The binder covered a broad patch of a bacterial Holliday junction resolvase, an enzyme that cuts four-way DNA junctions. The patch ran from a helix, across short strands and their loops, to a cluster of charged side chains near the target's C-terminal tail.

Target sequence: MTNSRDKGARNERAWASYCRQEGYTLTTRGCQFSGGPDSPDIATGDPELERIHFEVKSGKRINVWSAIAQAEKDRAVGRLAVCPLHRDYYDWIVAMPANDWFRMLRGDHLNNSTP

Starting antibody Fv, numbered sequentially along each chain: VH: QVQLPESGPRLVKPSETLSLTCSVSGELSEDDEYILTWIRQHPGKGLEWIGNILNDEFTDYSPSLKTRLTISIDTSKNQFYLRLNSATAADTAVYYCARLYPDPDSGGTVYFFFLVWGQGTTVTVSS VL: DIVMTQSPLSLPVTPGEPASISCRSSQSLLTALGKIRLDWYLQKPGQSPQLLIYLASNRASGVPDRFSGSGSGTYFTLKISRVEAEDVGVYYCMQIYKAPFTFGQGTKVEIK

The predicted pose of the binder on its target:
Amino acid sequence: MTNSRDKGARNERAWASYCRQEGYTLTTRGCQFSGGPDSPDIATGDPELERIHFEVKSGKRINVWSAIAQAEKDRAVGRLAVCPLHRDYYDWIVAMPANDWFRMLRGDHLNNSTP
Amino acid sequence: QVQLPESGPRLVKPSETLSLTCSVSGELSEDDEYILTWIRQHPGKGLEWIGNILNDEFTDYSPSLKTRLTISIDTSKNQFYLRLNSATAADTAVYYCARLYPDPDSGGTVYFFFLVWGQGTTVTVSS
Amino acid sequence: DIVMTQSPLSLPVTPGEPASISCRSSQSLLTALGKIRLDWYLQKPGQSPQLLIYLASNRASGVPDRFSGSGSGTYFTLKISRVEAEDVGVYYCMQIYKAPFTFGQGTKVEIK
């Protein structure tokens, strides 16, 4: 019996697993040893992912603009909004705001000299 | 309270396989988030990270040991294992199993990863 | 591999006096978010290592205020403002910036 929270957890674990296969080996679903609310859904110790806010969505009917809006609402300031999208029997895709895609292409998320 | 007792033979002959078991308190299931770790401490020397295994059985091995190393898990027994082939005297060490936890920092937006260690078990590789 | 170098390797102390341990990394541990992925562990006699400081400067839960950490991208310091008898043991810095994760050689703190 899977409720919507458990389904979201499985999707986040699956995306974290994808990240590990791509070489970001210290990346997991977010959890808290000490307890507490309002933490990012993806935990990573990898510097290349650190400035990315992931908003993971799964299902047959994903509203991409709603997913991006949610990612932009929830992300910490200065982070790229990235929405990994999955449906059964298909490869993962990602959706991003276009300006964030160009920030990523330039590597702006890797620079420690921001402001 | 996490408990991570290690077990296995304390003496291993050269060229044989070093095998250790770590029992993890609580239940290991595919729905849990865990990162299970082996670390060793050489006599009179510092600590060396050996490798990790995660809940999807993804493994990340130290490059220096990778060709001889297998880390595996049996969730039905709540155990994970270290196998190091072709043991030499250089493999003599205290072997720790550990669990690596993510936790948010005080700002709540960046994770750090920290180890909770088992008691350690001494393995000697000697004729 | 990131090489971690600790100094000193042996530190005899008198209770009540300060102690300082340094750690240097062969490359920067500073992330784009300004975090330093360096941790300190203490291994008390007959015990396993336990987390003392995370992200260079944050005390783990239950760690007394006399412990403090600081650092730049490649140079890090652990300070004990007033050493107590229970503080003896081996202190390790550990980088968790990039696998393979690596440790300093350890600094043995003991009462003289």
């Amino acid at each position: 019996m899977t409720n919507s929270r458990d389904k979201g957890a499985r999707n986040e674990r699956a995306w974290a697993s994808y990240c590990r296969q791509e070489g970001y080996t210290l990346t997991t679903r977010g959890c808290q040893f000490s307890g507490g609310p309002d933490s990012p859904d993806i935990a990573t110790g990898d510097p290349e992912l650190e400035r990315i806010h992931f908003e993971v969505k799964s299902g047959k009917r994903i509203n991409v603009w709603s997913a991006i809006a949610q990612a932009e609402k929830d992300r910490a300031v200065g982070r790229l909004a990235v929405c990994p999208l999955h449906r059964d029997y298909y490869d993962w895709i990602v959706a991003m705001p276009a300006n964030d895609w160009f920030r990523m292409l330039r590597g702006d998320h890797l620079n420690n000299s921001t402001p | 309270q996490v408990q991570l007792p290690e077990s296995g033979p304390r003496l291993v002959k050269p060229s044989e396989t070093l095998s250790l078991t770590c029992s993890v308190s609580g239940e290991l299931s595919e729905d849990d988030e865990y990162i299970l770790t082996w670390i060793r401490q050489h006599p009179g020397k510092g600590l060396e990270w050996i490798g990790n295994i995660l809940n999807d059985e993804f493994t990340d091995y130290s490059p220096s040991l990778k060709t001889r190393l297998t880390i595996s898990i049996d969730t039905s027994k709540n155990q994970f294992y270290l196998r190091l082939n072709s043991a030499t005297a250089a493999d003599t060490a205290v072997y720790y199993c550990a669990r690596l936890y993510p936790d948010p920092d005080s700002g709540g937006t960046v994770y750090f990863f920290f180890l909770v260690w088992g008691q350690g078990t001494t393995v000697t590789v000697s004729s | 591999d990131i090489v971690m170098t600790q100094s000193p390797l042996s530190l005899p102390v008198t209770p009540g006096e300060p102690a300082s341990i340094s750690c240097r990394s062969s490359q920067s541990l500073l992330t784009a978010l300004g975090k330093i992925r360096l941790d300190w562990y203490l291994q008390k006699p007959g015990q396993s290592p336990q987390l003392l400081i995370y992200l260079a400067s944050n005390r783990a839960s239950g760690v007394p205020d006399r412990f403090s950490g600081s650092g730049s991208g490649t140079y890090f310091t652990l300070k004990i403002s007033r050493v107590e008898a229970e503080d003896v043991g081996v202190y390790y810095c550990m980088q968790i910036y990039k696998a393979p994760f690596t440790f300093g050689q350890g600094t043995k703190v003991e009462i003289k």

All structures and outcomes here were computed, so each statement about binding is a prediction from a modelled interface.

At the start, heavy-chain CDR-H2 lay against target R20, Q21 and T25, and light-chain CDR-L1 against target E50 and R51. Between them, hydrophobic side chains from both chains gathered around target L26. Each candidate was built on, and compared with, the best design so far, called the reference.

Heavy-chain I35N with light-chain L30I was predicted to be strongly unfavorable. In the reference, heavy-chain I35 in CDR-H1 grazed target L26, and light-chain L30 rested on target N112. The candidate had no reliable pose, so contacts could not explain the loss, though a polar amide may have suited the leucine's surroundings poorly.

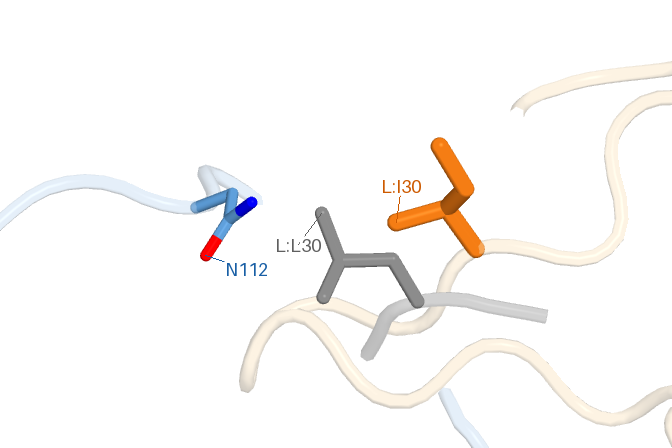
Light-chain L30I near target N112, with the old side chain gray, the new one orange and target residues blue. In every panel, a dashed line is a polar contact in that particular model; only those that persist from model to model count as bonds in the text.

With heavy-chain D56F/G108L, predicted binding dropped sharply. Heavy-chain D56 had formed a salt bridge with target R20, which phenylalanine cannot make, while G108 in CDR-H3 had only brushed target P40. Losing the charge pair was a plausible cause, but the model could not place this candidate with confidence.

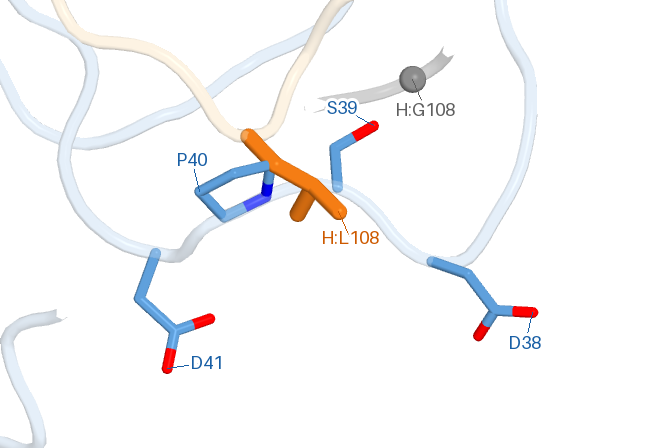
Heavy-chain G108L, laid onto the earlier pose, near target D38, S39, P40 and D41.

Heavy-chain D103G with light-chain A32P outperformed the reference in the prediction. Heavy-chain position 103 had no stable target contact before or after. Light-chain P32 gave up alanine's backbone hydrogen bond to target R51, but kept the packing on R51 and L110 and added P47. Its ring may have filled this spot better and stiffened CDR-L1, although neither substitution was tested alone. Both were carried forward.

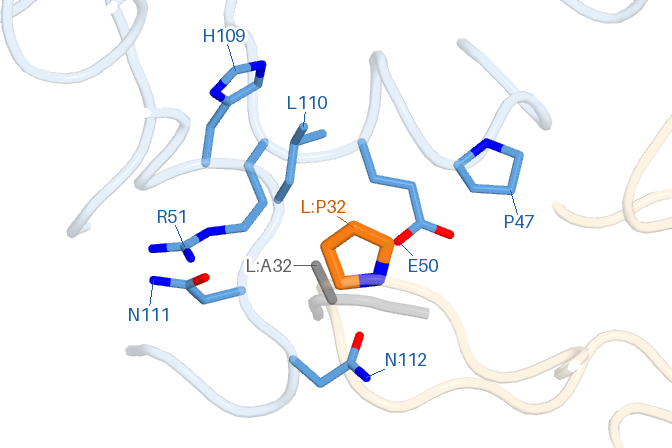
Light-chain A32P among target P47, E50, R51 and L110.

The predicted result of heavy-chain E33R/P104V/G107D was an improvement. Heavy-chain E33 had leaned on target R29. The arginine did too, despite the like charge, and also reached target C31 and hydrogen-bonded to the G30 backbone. In CDR-H3, previously unengaged positions came into play: V104 grazed target P37, and the D107 backbone bonded to target R79. The G108 backbone also bonded to R79, while heavy-chain T109 let go of it. The wider footprint may explain the gain, and all three substitutions joined the reference.

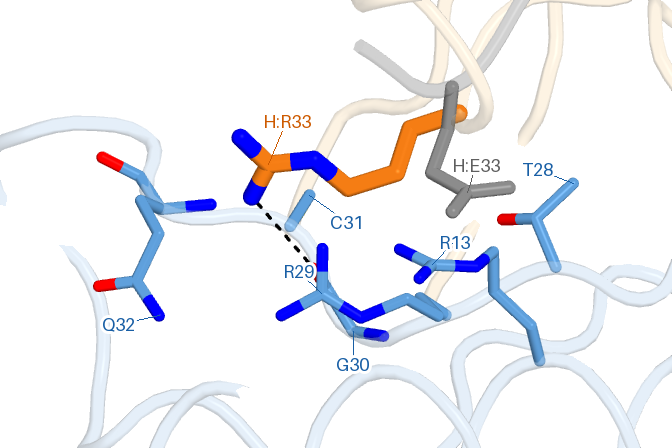
Heavy-chain E33R beside target R13, R29, G30 and C31.

Heavy-chain D32F/P102I made a weaker predicted binder than the reference. Heavy-chain D32 had bridged target R13 and R29, whereas F32 offered just a backbone hydrogen bond to target Q32. Heavy-chain position 102 traded target C31 for F33. Heavy-chain D31 picked up a salt bridge to target R29, but heavy-chain I35 left target L26. An acid probably suited the two arginines better than an aromatic ring did.

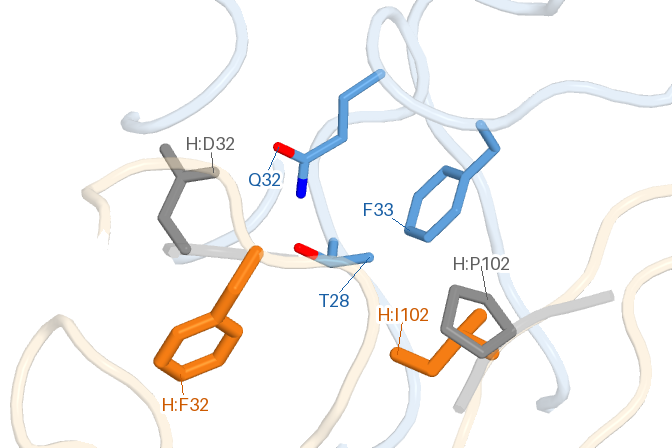
Heavy-chain D32F/P102I near target T28, Q32 and F33, with the old binder laid onto the new pose.

In the model, light-chain L33Y/R37H appeared to leave the antibody much worse at binding. Light-chain Y33 still lay against target E50 and R51, but lacked leucine's backbone hydrogen bond to E50. The shorter, mostly neutral H37 lost arginine's salt bridge to that glutamate and hardly reached target G45. CDR-L1 thus shed two polar links to one residue, a likely source of the damage.

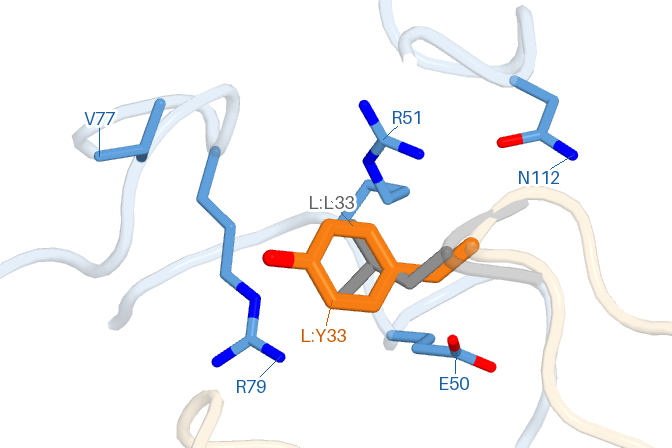
Light-chain L33Y beside target E50 and R51.

Light-chain L30P/P32I/R37L was predicted to be highly unfavorable. Light-chain P30 lost a faint touch on target N112, and I32 kept target P47 and R51 but lost L110 and a backbone bond to S113. Light-chain L37 settled on target P47, abandoning G45 and the E50 salt bridge. The heavy-chain backbone bonds to target R79 also vanished, suggesting that remodelling CDR-L1 had disturbed the neighbouring loop.

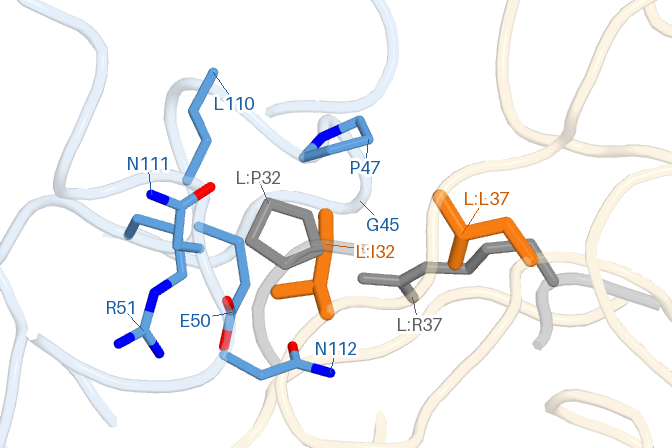
Light-chain P32I/R37L near target G45, P47, E50, R51 and L110.

Given heavy-chain I35F/G108R, predicted binding rose. Heavy-chain I35 had covered target L26 and T28, and the larger phenylalanine extended that cover to R20. Heavy-chain R108 exchanged glycine's bond to target R79 for one to the D74 backbone, and lay against A76. Heavy-chain T109 regained target R79, and V104 and V110 gained packing, though F112 lost some. Fuller packing and longer reach could both have helped, and the pair became part of the reference.

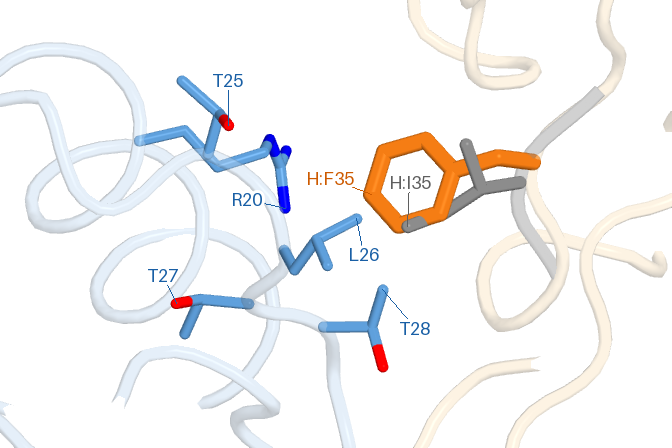
Heavy-chain I35F over target R20, L26 and T28.

Heavy-chain F35I/L54A with light-chain I96L fell short of the reference in the prediction. Heavy-chain I35 no longer reached target R20, and A54 still touched that arginine but had less surface to offer. Light-chain position 96 went from packing against target L26 to skimming it. A new hydrogen bond from heavy-chain D56 to target S17 apparently could not offset the thinner packing.

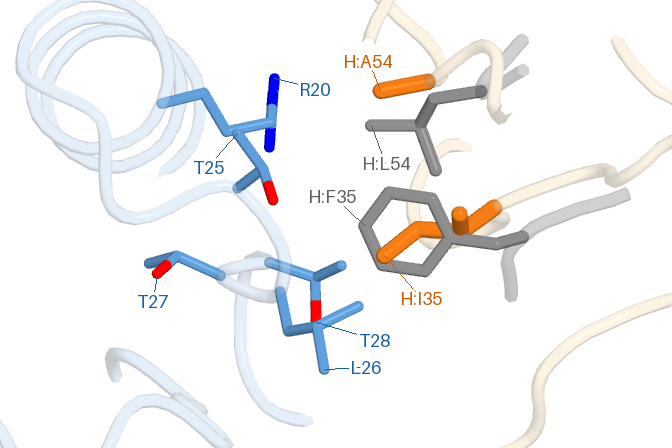
Heavy-chain F35I/L54A near target R20, L26 and T28.

For heavy-chain L54A with light-chain R37K, the computed outcome was a loss. Heavy-chain A54 scarcely met target R20, where leucine had packed. Light-chain K37 kept arginine's hydrogen bond to the target G45 backbone, but lost the packing there and the E50 salt bridge. Several CDR-H3 contacts slipped as well, leaving more than one possible cause.

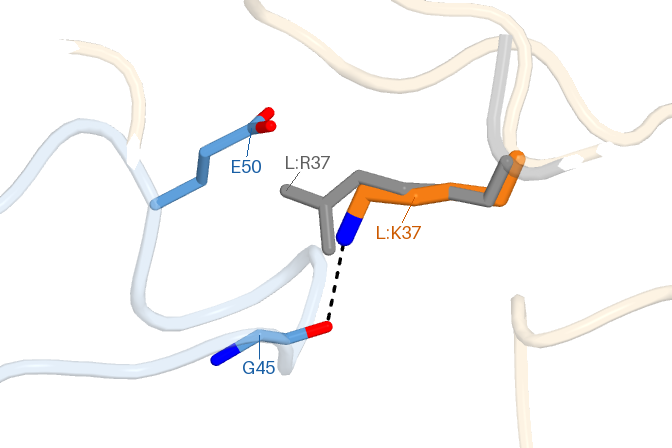
Light-chain R37K beside target G45 and E50.

Heavy-chain Y111F with light-chain R37K gave a predicted binder comparable to the reference, which stayed in place. Heavy-chain position 111 had no lasting contact as either residue. Light-chain K37 again held the target G45 backbone without bridging to E50. That salt bridge therefore looked dispensable, and heavy-chain L54A became the likelier culprit in the previous candidate. Unlike histidine or leucine, lysine preserved a positive charge and the backbone bond, which may explain why it was tolerated.

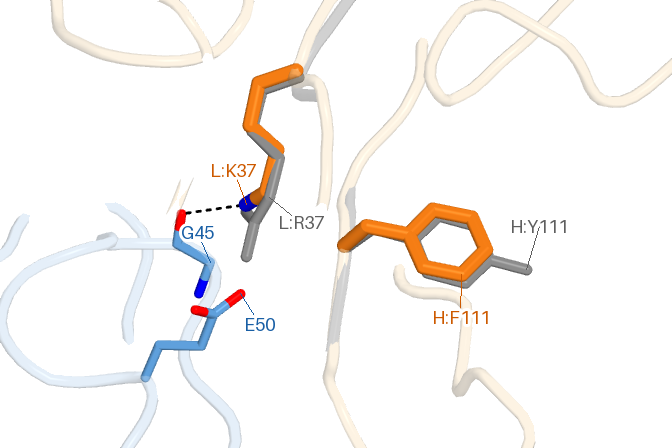
Light-chain R37K and heavy-chain Y111F, with target G45 and E50.

In the model, heavy-chain S106E/V110T left binding about where it was, and was not adopted. Heavy-chain E106 lost serine's marginal contact with target P37. Heavy-chain T110, similar in shape to valine, stayed on target A43 and T44 but left P40. Heavy-chain R108 gained a bond to the target D38 backbone, so small gains and losses may have cancelled.

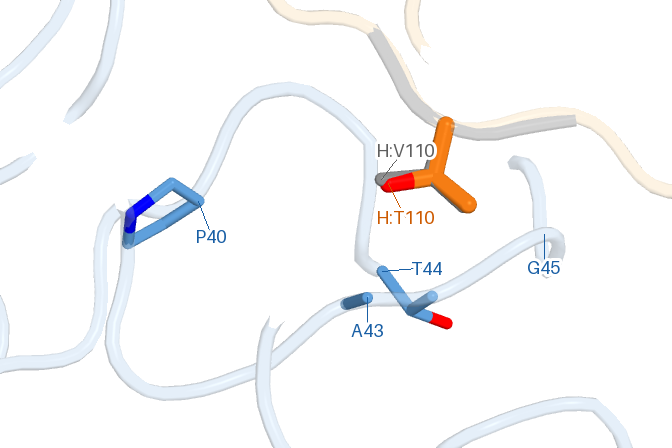
Heavy-chain V110T near target P40, A43, T44 and G45.

Heavy-chain F58I/D105E had no clear predicted effect, and the reference stood. Heavy-chain F58 had rested on target R20 and T25, while isoleucine sat on S17 and Q21. Either acid at heavy-chain 105 merely grazed target P37. The helix seemed to accept more than one hydrophobic shape.

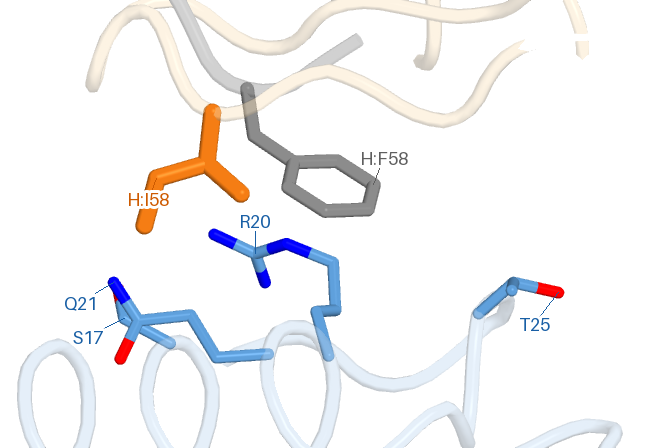
Heavy-chain F58I among target S17, R20, Q21 and T25.

With heavy-chain F35A/D60A, predicted binding fell steeply. Heavy-chain A35 lost all of phenylalanine's packing on target R20, L26 and T28. Heavy-chain A60 still touched target T25 but could not reproduce aspartate's hydrogen bond. Both heavy-chain D32 salt bridges also disappeared, suggesting that the two truncations together had loosened CDR-H1.

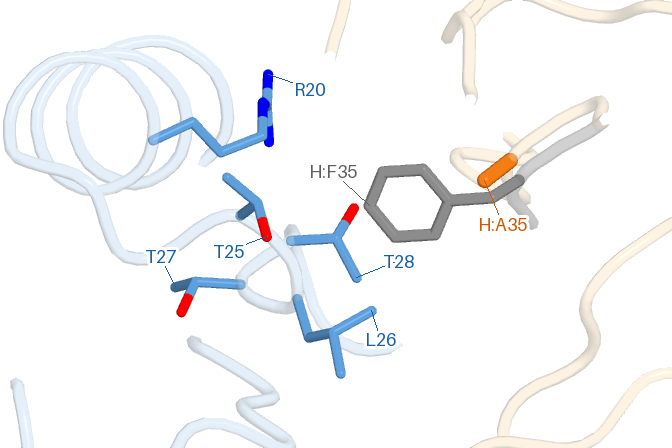
Heavy-chain F35A near target R20, L26 and T28.

The best design overall carried heavy-chain E33R/I35F/D103G/P104V/G107D/G108R and light-chain A32P. It was predicted to bind far better than the start, with a confidently modelled interface.

Final sequence: VH: QVQLPESGPRLVKPSETLSLTCSVSGELSEDDRYFLTWIRQHPGKGLEWIGNILNDEFTDYSPSLKTRLTISIDTSKNQFYLRLNSATAADTAVYYCARLYPGVDSDRTVYFFFLVWGQGTTVTVSS VL: DIVMTQSPLSLPVTPGEPASISCRSSQSLLTPLGKIRLDWYLQKPGQSPQLLIYLASNRASGVPDRFSGSGSGTYFTLKISRVEAEDVGVYYCMQIYKAPFTFGQGTKVEIK

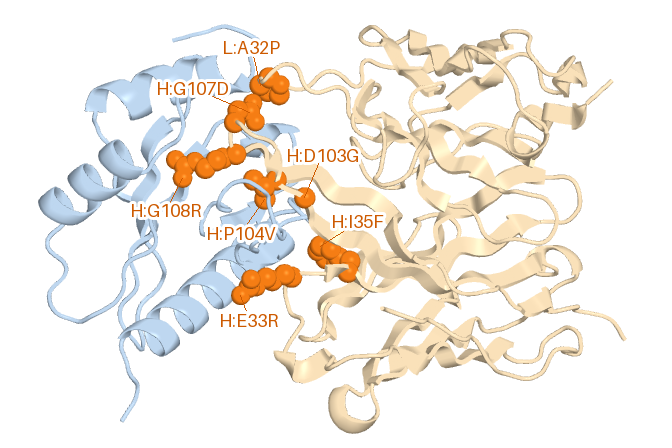
The final complex, with the target pale blue, the binder pale orange and the side chains that differ from the start as orange spheres.

Because substitutions came in groups, the preferences at individual positions remain inferences. The predictions favored hydrophobic bulk over target R20, L26 and T28, supplied by heavy-chain F35 and L54 and light-chain I96. Around that core, they favored acids at heavy-chain 32 and 56 facing the target's arginines, and a hydrogen-bonding partner for target T25 at heavy-chain 60. Arginines at heavy-chain 33 and 108, reaching the target backbone, also featured in the gains.

Near target G45, E50 and R51, the predictions favored light-chain P32 and L33, with a long basic side chain at 37. Heavy-chain 58, 105, 106, 110 and 111 tolerated the changes tried. The model argued against shrinking the core side chains, replacing those acids with nonpolar residues, and breaking CDR-L1's hydrogen bonds to this part of the target.